The target is a bacterial acyl carrier protein.

Target sequence: MSSVESVKIEVFSQISQQLENSSLIVTDDMPLIGGGSVLDSMKLVGLCLALEDKATEIGFDFDWTSDAAMSRSRSMFRTAGSLAAEFISQMESKI

Starting nanobody, numbered sequentially rather than by an antibody scheme: DVQLVESGGGLVQPGGSLRLSCAASGFTISTNIMGWFRQAPGKEREFIGAIVVRRDMRFYAVSVKGRFTISRDNSKNTLYLQMNSLRPEDTAVYYCAAALKDPGTGYYEQYWGQGTLVTVSS

Co-folded model of the target and the binder:
Amino acid sequence: MSSVESVKIEVFSQISQQLENSSLIVTDDMPLIGGGSVLDSMKLVGLCLALEDKATEIGFDFDWTSDAAMSRSRSMFRTAGSLAAEFISQMESKI
Amino acid sequence: DVQLVESGGGLVQPGGSLRLSCAASGFTISTNIMGWFRQAPGKEREFIGAIVVRRDMRFYAVSVKGRFTISRDNSKNTLYLQMNSLRPEDTAVYYCAAALKDPGTGYYEQYWGQGTLVTVSS
Repeated sequence: MSSVESVKIEVFSQISQQLENSSLIVTDDMPLIGGGSVLDSMKLVGLCLALEDKATEIGFDFDWTSDAAMSRSRSMFRTAGSLAAEFISQMESKI
Repeated sequence: DVQLVESGGGLVQPGGSLRLSCAASGFTISTNIMGWFRQAPGKEREFIGAIVVRRDMRFYAVSVKGRFTISRDNSKNTLYLQMNSLRPEDTAVYYCAAALKDPGTGYYEQYWGQGTLVTVSS
């Protein structure tokens, strides 16, 4: 299993832990914001803080709050897949 | 025990202002995420805003951006919501919320207050 694939699995695990409905399965297309979202915005903040901690364990700083990150925020938070892709993109650019 | 007690709700005219308070006990707000939600009759609970207290980092829903401000007093373990330029559609029960990191799992668990009613009407 590649390190990229194991990181994606970990991001999906973090999302899964924020879900109130444990029967929901995290998929690439799962919406994280908007009317179909399974997370409220406070849970989304908690998720991002948990991802910061995971990134520190891996050896990089996950940026979700800077102006550059916020300009991508609609794309980044659209789905579970897009959040994982952003996390991995930052990991690959900063390690 | 985790407890959140909101106060400061009441009747206010459109264009007016109101400050809500949320007294927290059983945990320290300074190391946690605090937030405000509201629920109008017959509607789903709506996120208003949150603060990552240790970073003084605040987030707001588009519907209240520029009108509502979250603040806190760590020495009093109290969260505040300053509401300005109030409109009839702001009428709702306002809830304080806390997200506490579960040391066993590392994930955040939400706790809620009982709510305080804000009515905006002429």

All structures here, and all judgments of whether binding rises, falls or holds, are computed rather than measured.

Does M to L at position 57, in the nanobody's CDR2, weaken or strengthen binding to the target?

Prediction: Neither; it is about steady. M57 rests against the target's W64 and T65, whereas leucine only grazes T65, and the binder's Q110 loses its hydrogen bond to target D40. These contacts appear to matter little here. The starting design remains the reference, the best design so far, on which each trial builds.

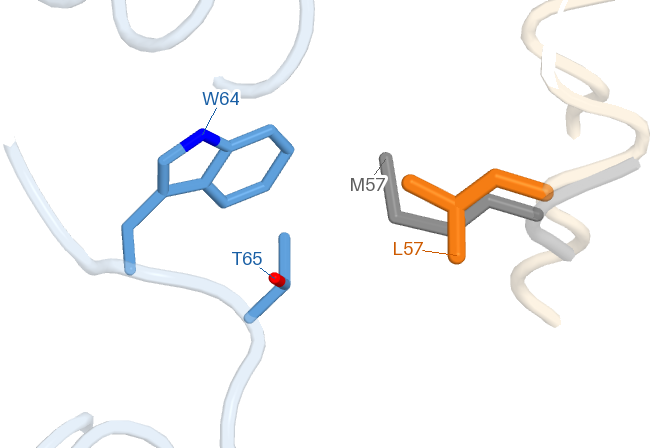
M to L at position 57 beside target W64 and T65, with the old side chain gray, the new one orange and target residues blue. These views use one predicted model apiece and draw its polar contacts as dashes; the text counts only contacts that most of the models share.

Do Y to W at position 107 and Y to K at position 108, both in CDR3, help or hurt?

Prediction: They help. The positions trade partners. W107 takes over target G46 and L49 from Y108, while K108 meets target Q17, which Y107 contacted along with Q14. Glycine has no side chain, so G46 plausibly offers a flat patch for a ring. The gain comes although binder M57 leaves target W64 and binder Q110 stops hydrogen bonding to target D40. Neither substitution can be credited alone, and both enter the reference.

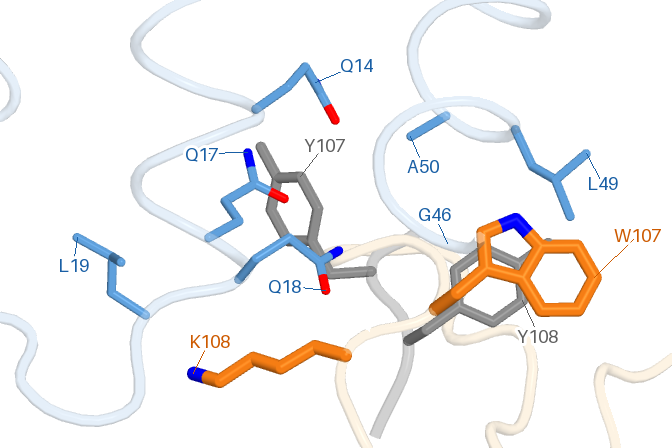
Y to W at position 107 and Y to K at position 108, near target Q14, Q17, G46 and L49.

What does R to F at position 55, in CDR2, do to the interaction with the target?

Prediction: It loosens the interaction greatly. R55 forms a salt bridge with target E52, which an uncharged ring cannot reproduce. That loss is a likely cause, though the variant has no reliable modelled placement to confirm it. The reference keeps R55.

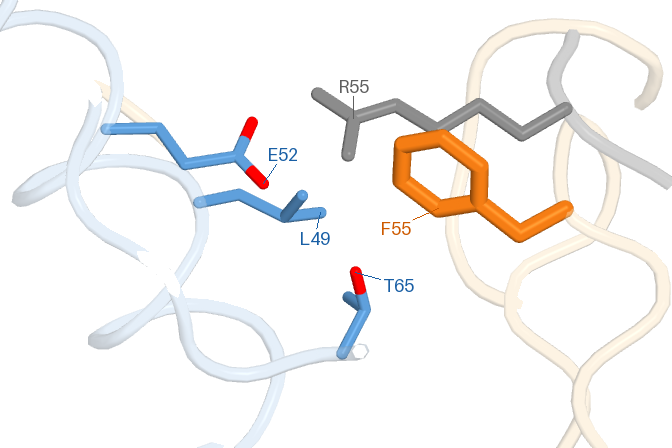
R to F at position 55, with target L49, E52 and T65.

Is a variant with W to Y at position 107 and Q to R at position 110, both in CDR3, worth synthesizing for tighter binding?

Prediction: Yes, it is likely worth it. Y107 covers target G46 and L49 as the tryptophan did. Q110 only lay against target K43; R110 keeps that contact, reaches target M42 and forms a salt bridge with target D40. The new charge pair is a reasonable explanation, although this trial does not isolate it. Both substitutions are carried forward.

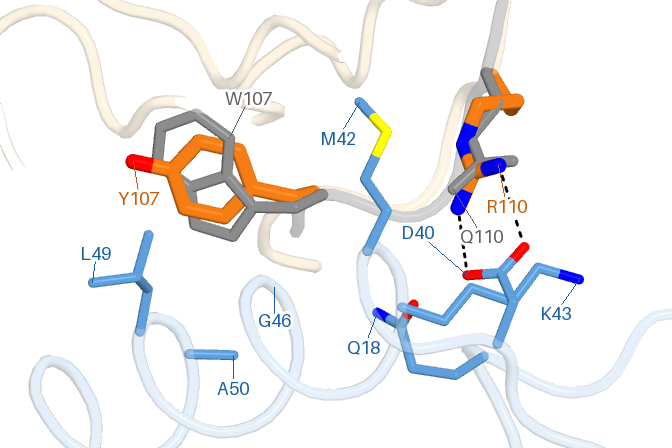
W to Y at position 107 and Q to R at position 110, with target D40, M42, K43, G46 and L49.

Does A to L at position 99, in CDR3, weaken or strengthen binding?

Prediction: It strengthens binding. Alanine hardly reaches target M42, while the longer leucine settles against M42 and K43, probably filling a gap with nonpolar surface. Nearby, binder Y107 and K108 gain backbone hydrogen bonds to target Q18 and K43 respectively, and binder R110 gives up M42 while adding a salt bridge to target E20. L99 joins the reference.

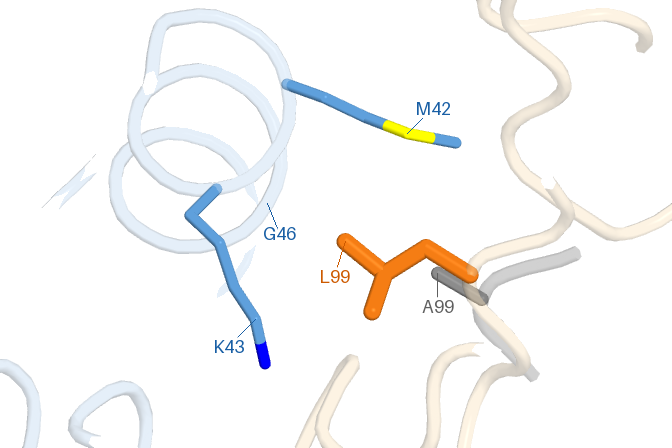
A to L at position 99, with target M42, K43 and G46.

Do R to F at position 55 and F to L at position 59, both in CDR2, help or hurt?

Prediction: They hurt. F55 forfeits the salt bridge to target E52 and merely brushes target L49. Where F59 lay against target V45 and W64, the smaller leucine only skims S41 and V45. Binder M57 also loses target T65. The contacts do not explain why this pair costs less than F55 alone did, though the reference has since changed. Neither substitution is kept.

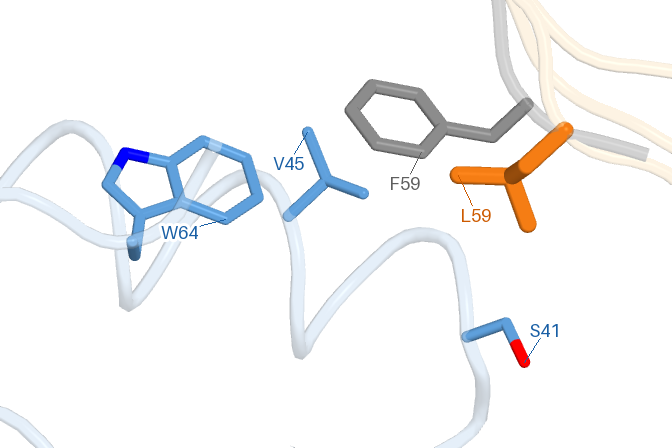
F to L at position 59, with target S41, V45 and W64.

What do A to L at position 97 and Y to V at position 107, both in CDR3, do to the interaction?

Prediction: They loosen it severely. In the reference, A97 sits against target M42, and Y107 covers target G46 and L49 with a backbone hydrogen bond to Q18. The variant cannot be placed with confidence. Leucine may crowd M42, valine may be too small to replace the ring, or both. The reference stands.

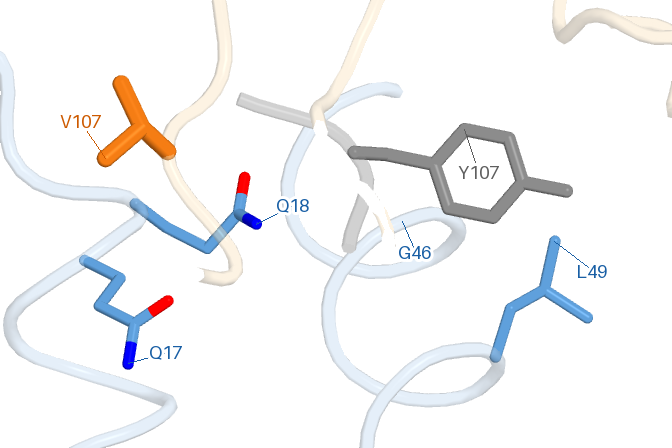
Y to V at position 107, laid onto the reference's pose, with target Q17, Q18, G46 and L49.

If the goal is tighter binding, is G to F at position 35, in CDR1, worth making?

Prediction: No, it probably binds far worse. G35 lies just within reach of target M42, and with phenylalanine no dependable arrangement of the complex emerges. A faint contact need not mean spare room: the ring probably claims space that M42 needs. Glycine stays.

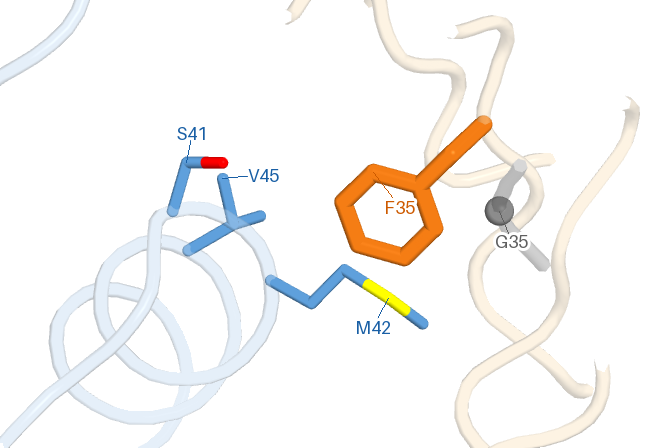
G to F at position 35, with target S41, M42 and V45.

Does I to Y at position 33, in CDR1, weaken or strengthen binding?

Prediction: It weakens binding sharply. I33 nestles among target M42, V45 and L49, a nonpolar stretch of helix suited to a branched hydrocarbon. Tyrosine is longer, with a rigid ring and a polar tip, and may not fit, although the variant's placement is too uncertain to show its contacts. The reference retains I33.

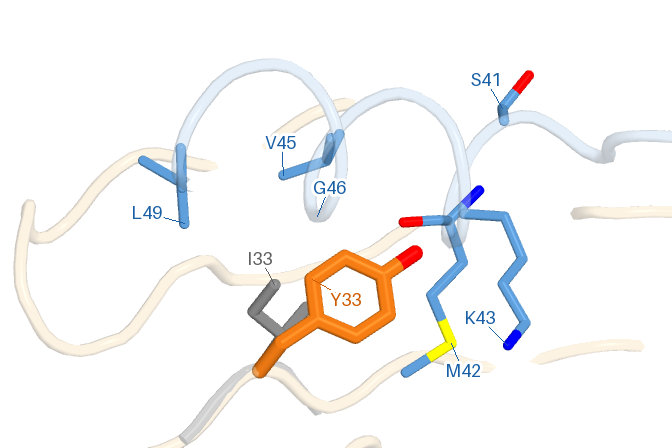
I to Y at position 33, laid onto the reference's pose, with target M42, V45 and L49.

Do A to I at position 97 and T to N at position 105, both in CDR3, help or hurt?

Prediction: They hurt badly. I97 contacts target M42 as alanine did, and N105 meets target Q17 more fully than threonine, so the contacts do not account for the drop. Extra bulk beside M42 is one possibility, as with leucine at 97. Both substitutions are discarded.

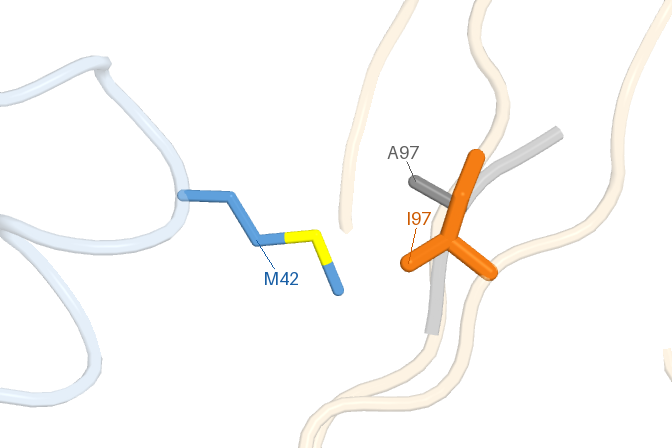
A to I at position 97, with target M42.

How do Y to W at position 107 and R to N at position 110 affect the interaction?

Prediction: They loosen it greatly. W107 still covers target G46 and L49 but lacks the backbone hydrogen bond to Q18. The short, neutral N110 offers a hydrogen bond to target D40 in place of salt bridges to E20 and D40, and no longer reaches K43. Since tryptophan served in an earlier reference, losing arginine seems the likelier cause. The reference is unchanged.

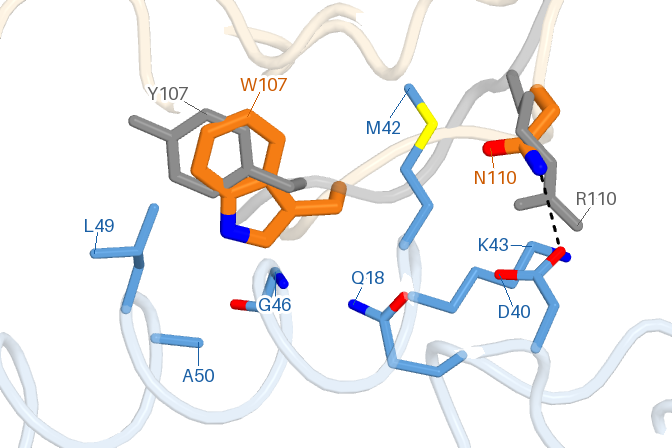
Y to W at position 107 and R to N at position 110, with target Q18, D40, K43, G46 and L49.

Is L to F at position 99 worth synthesizing in pursuit of tighter binding?

Prediction: Probably not; binding looks unchanged. Phenylalanine keeps leucine's contacts with target M42 and K43 and extends to G46. However, binder K108 loses its backbone hydrogen bond to K43, and the positive charge of binder R110 comes close to that same target lysine. Gains and losses may cancel, and L99 remains.

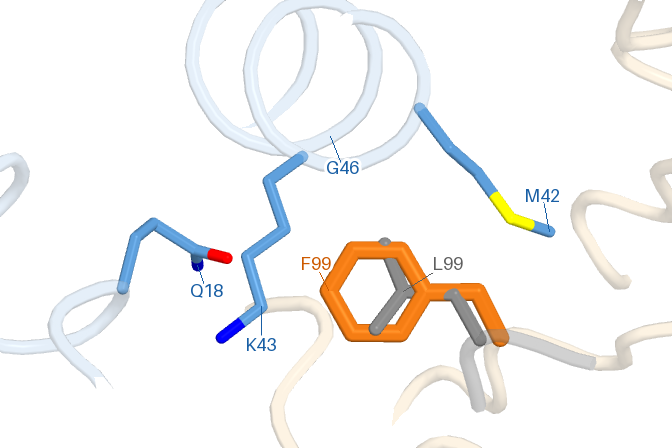
L to F at position 99, with target Q18, M42, K43 and G46.

Do A to W at position 97 and T to Q at position 105 weaken or strengthen binding?

Prediction: They weaken it greatly. A97 fits against target M42 and T105 only grazes target Q17, while their replacements yield no trustworthy model of the complex. Crowding at 97 would fit the leucine, isoleucine and tryptophan results alike, though each comes with a second substitution. Neither change is adopted.

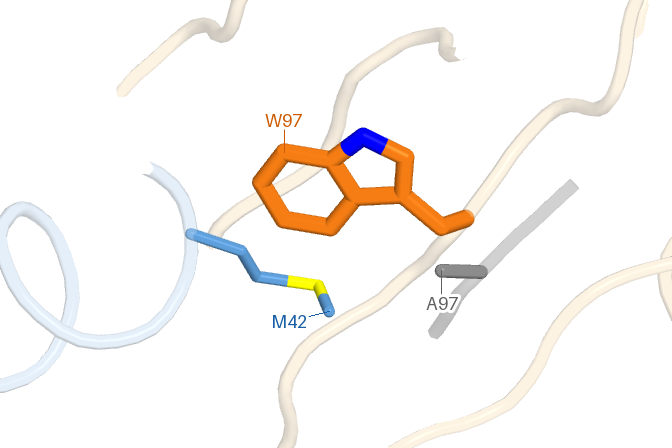
A to W at position 97, with target M42.

Does I to T at position 33 help or hurt?

Prediction: It hurts a great deal. The smaller, more polar threonine holds target M42 but lets go of V45 and L49. CDR3 contacts shift too: L99 leaves target M42, K101 loses its salt bridge to target D53, and Y107 loses its backbone hydrogen bond to target Q18. New contacts from binder Y107 to target Q17 and binder R110 to target M42 apparently fail to compensate. With tyrosine also disfavored, both size and nonpolar character seem to matter, and I33 stays.

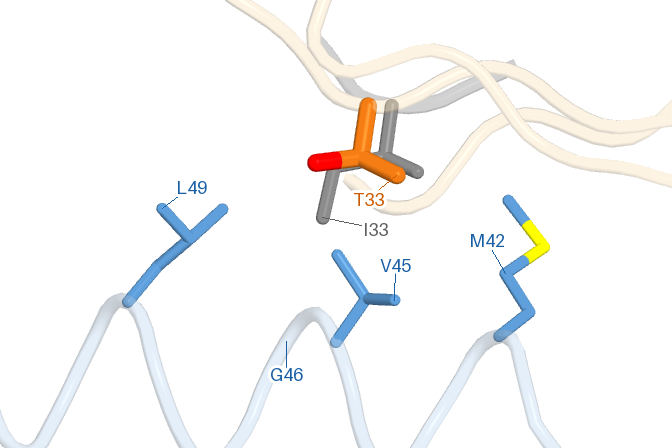
I to T at position 33, with target M42, V45, G46 and L49.

What do A to I at position 98 and R to Q at position 110, both in CDR3, do to the interaction?

Prediction: They loosen it. Either residue at 98 only skims target M42. Q110 stays against target K43 and hydrogen bonds to D40, but the salt bridges to E20 and D40 are gone, which plausibly drives the decline. Binder M57 also leaves target T65, and binder K108 loses its backbone hydrogen bond to target K43. The reference holds.

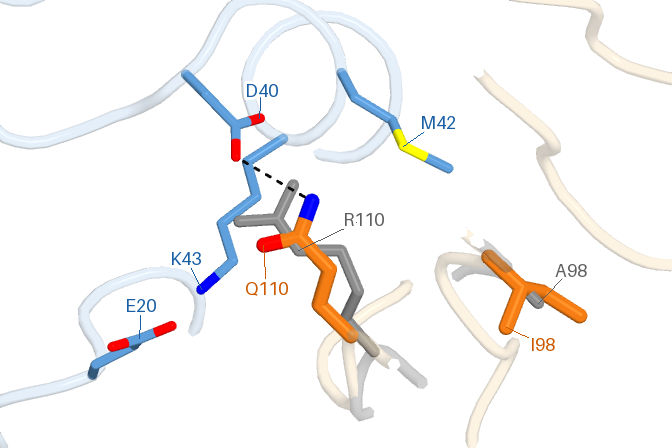
R to Q at position 110 and A to I at position 98, with target E20, D40, M42 and K43.

For tighter binding, is a variant with A to V at position 98 and R to G at position 110 worth making?

Prediction: No, it probably binds much worse. V98, like alanine, scarcely meets target M42, and G110 has no lasting contact to replace those of arginine. Framework residues F37 and F47 lose target D40 and M42 respectively, and the backbone hydrogen bond from binder K108 to target K43 disappears. Removing the side chain at 110 may unsettle this whole region, though valine could contribute. Neither substitution is retained.

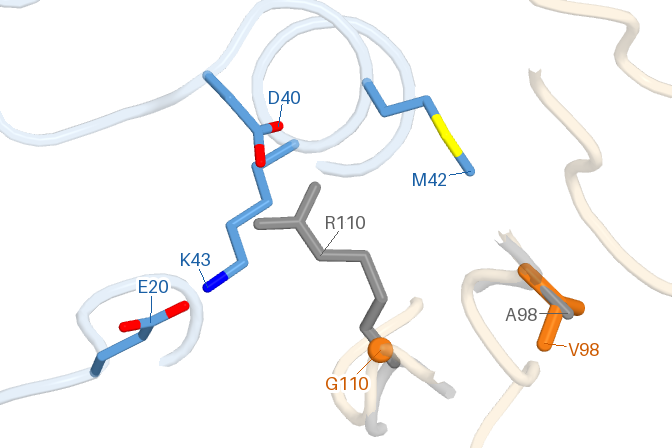
R to G at position 110 and A to V at position 98, with target E20, D40, M42 and K43.

Do R to T at position 58, in CDR2, and Y to W at position 107 weaken or strengthen binding?

Prediction: Neither; it is about steady. Position 58 makes no consistent contact with the target before or after. W107 preserves the backbone hydrogen bond to target Q18 and the contacts with G46 and L49, adding A50 without evident benefit. Either ring seems acceptable, which points to position 110 in the earlier trials that changed both 107 and 110. The reference stays as it is.

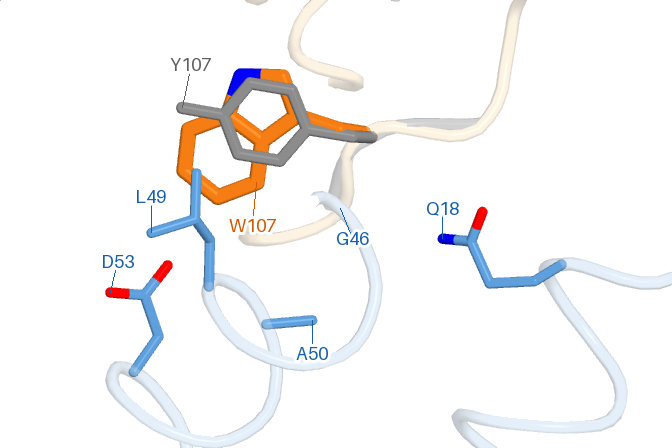
Y to W at position 107, with target Q18, G46, L49 and A50.

The best design overall carries A to L at position 99, Y to K at position 108 and Q to R at position 110, with position 107 back at tyrosine. It is predicted to bind far better than the starting nanobody, with moderate confidence in the modelled interface.

Final sequence: DVQLVESGGGLVQPGGSLRLSCAASGFTISTNIMGWFRQAPGKEREFIGAIVVRRDMRFYAVSVKGRFTISRDNSKNTLYLQMNSLRPEDTAVYYCAALLKDPGTGYKERYWGQGTLVTVSS

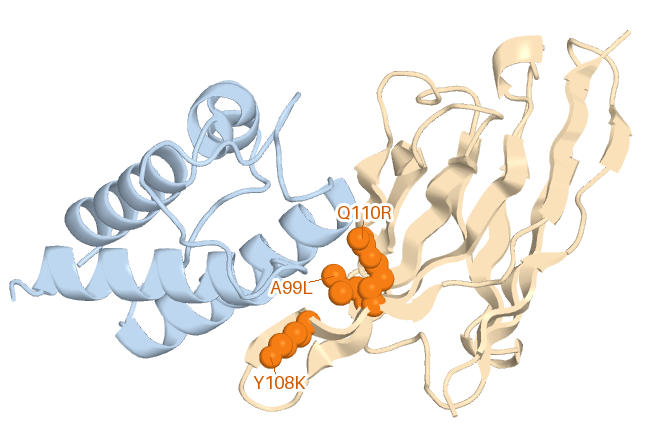
The whole final complex, with the target pale blue, the binder pale orange and side chains that differ from the start as orange spheres.

Against this target, the predictions favor a closely fitted nonpolar center over target M42, V45, G46 and L49. On the binder, that means isoleucine at 33, leucine or phenylalanine at 99, and tyrosine or tryptophan at 107. Binder F37, F47, V52 and F59 supply further packing, though none is tested alone, and position 57 accepts leucine as well as methionine.

Around that center, the predictions favor long, positive side chains facing the target's acids: R110 with target E20 and D40, R55 with target E52, and the untested K101 with target D53. Binder K108 makes a backbone hydrogen bond to target K43, so the value of its charge is unclear.

The changes to avoid, on these predictions, are removing arginine at 55 or 110, putting tyrosine or threonine at 33, and adding bulk at G35 or, probably, A97. Near target M42, a larger side chain is expected to pay off where there seems to be room for it, as at position 99.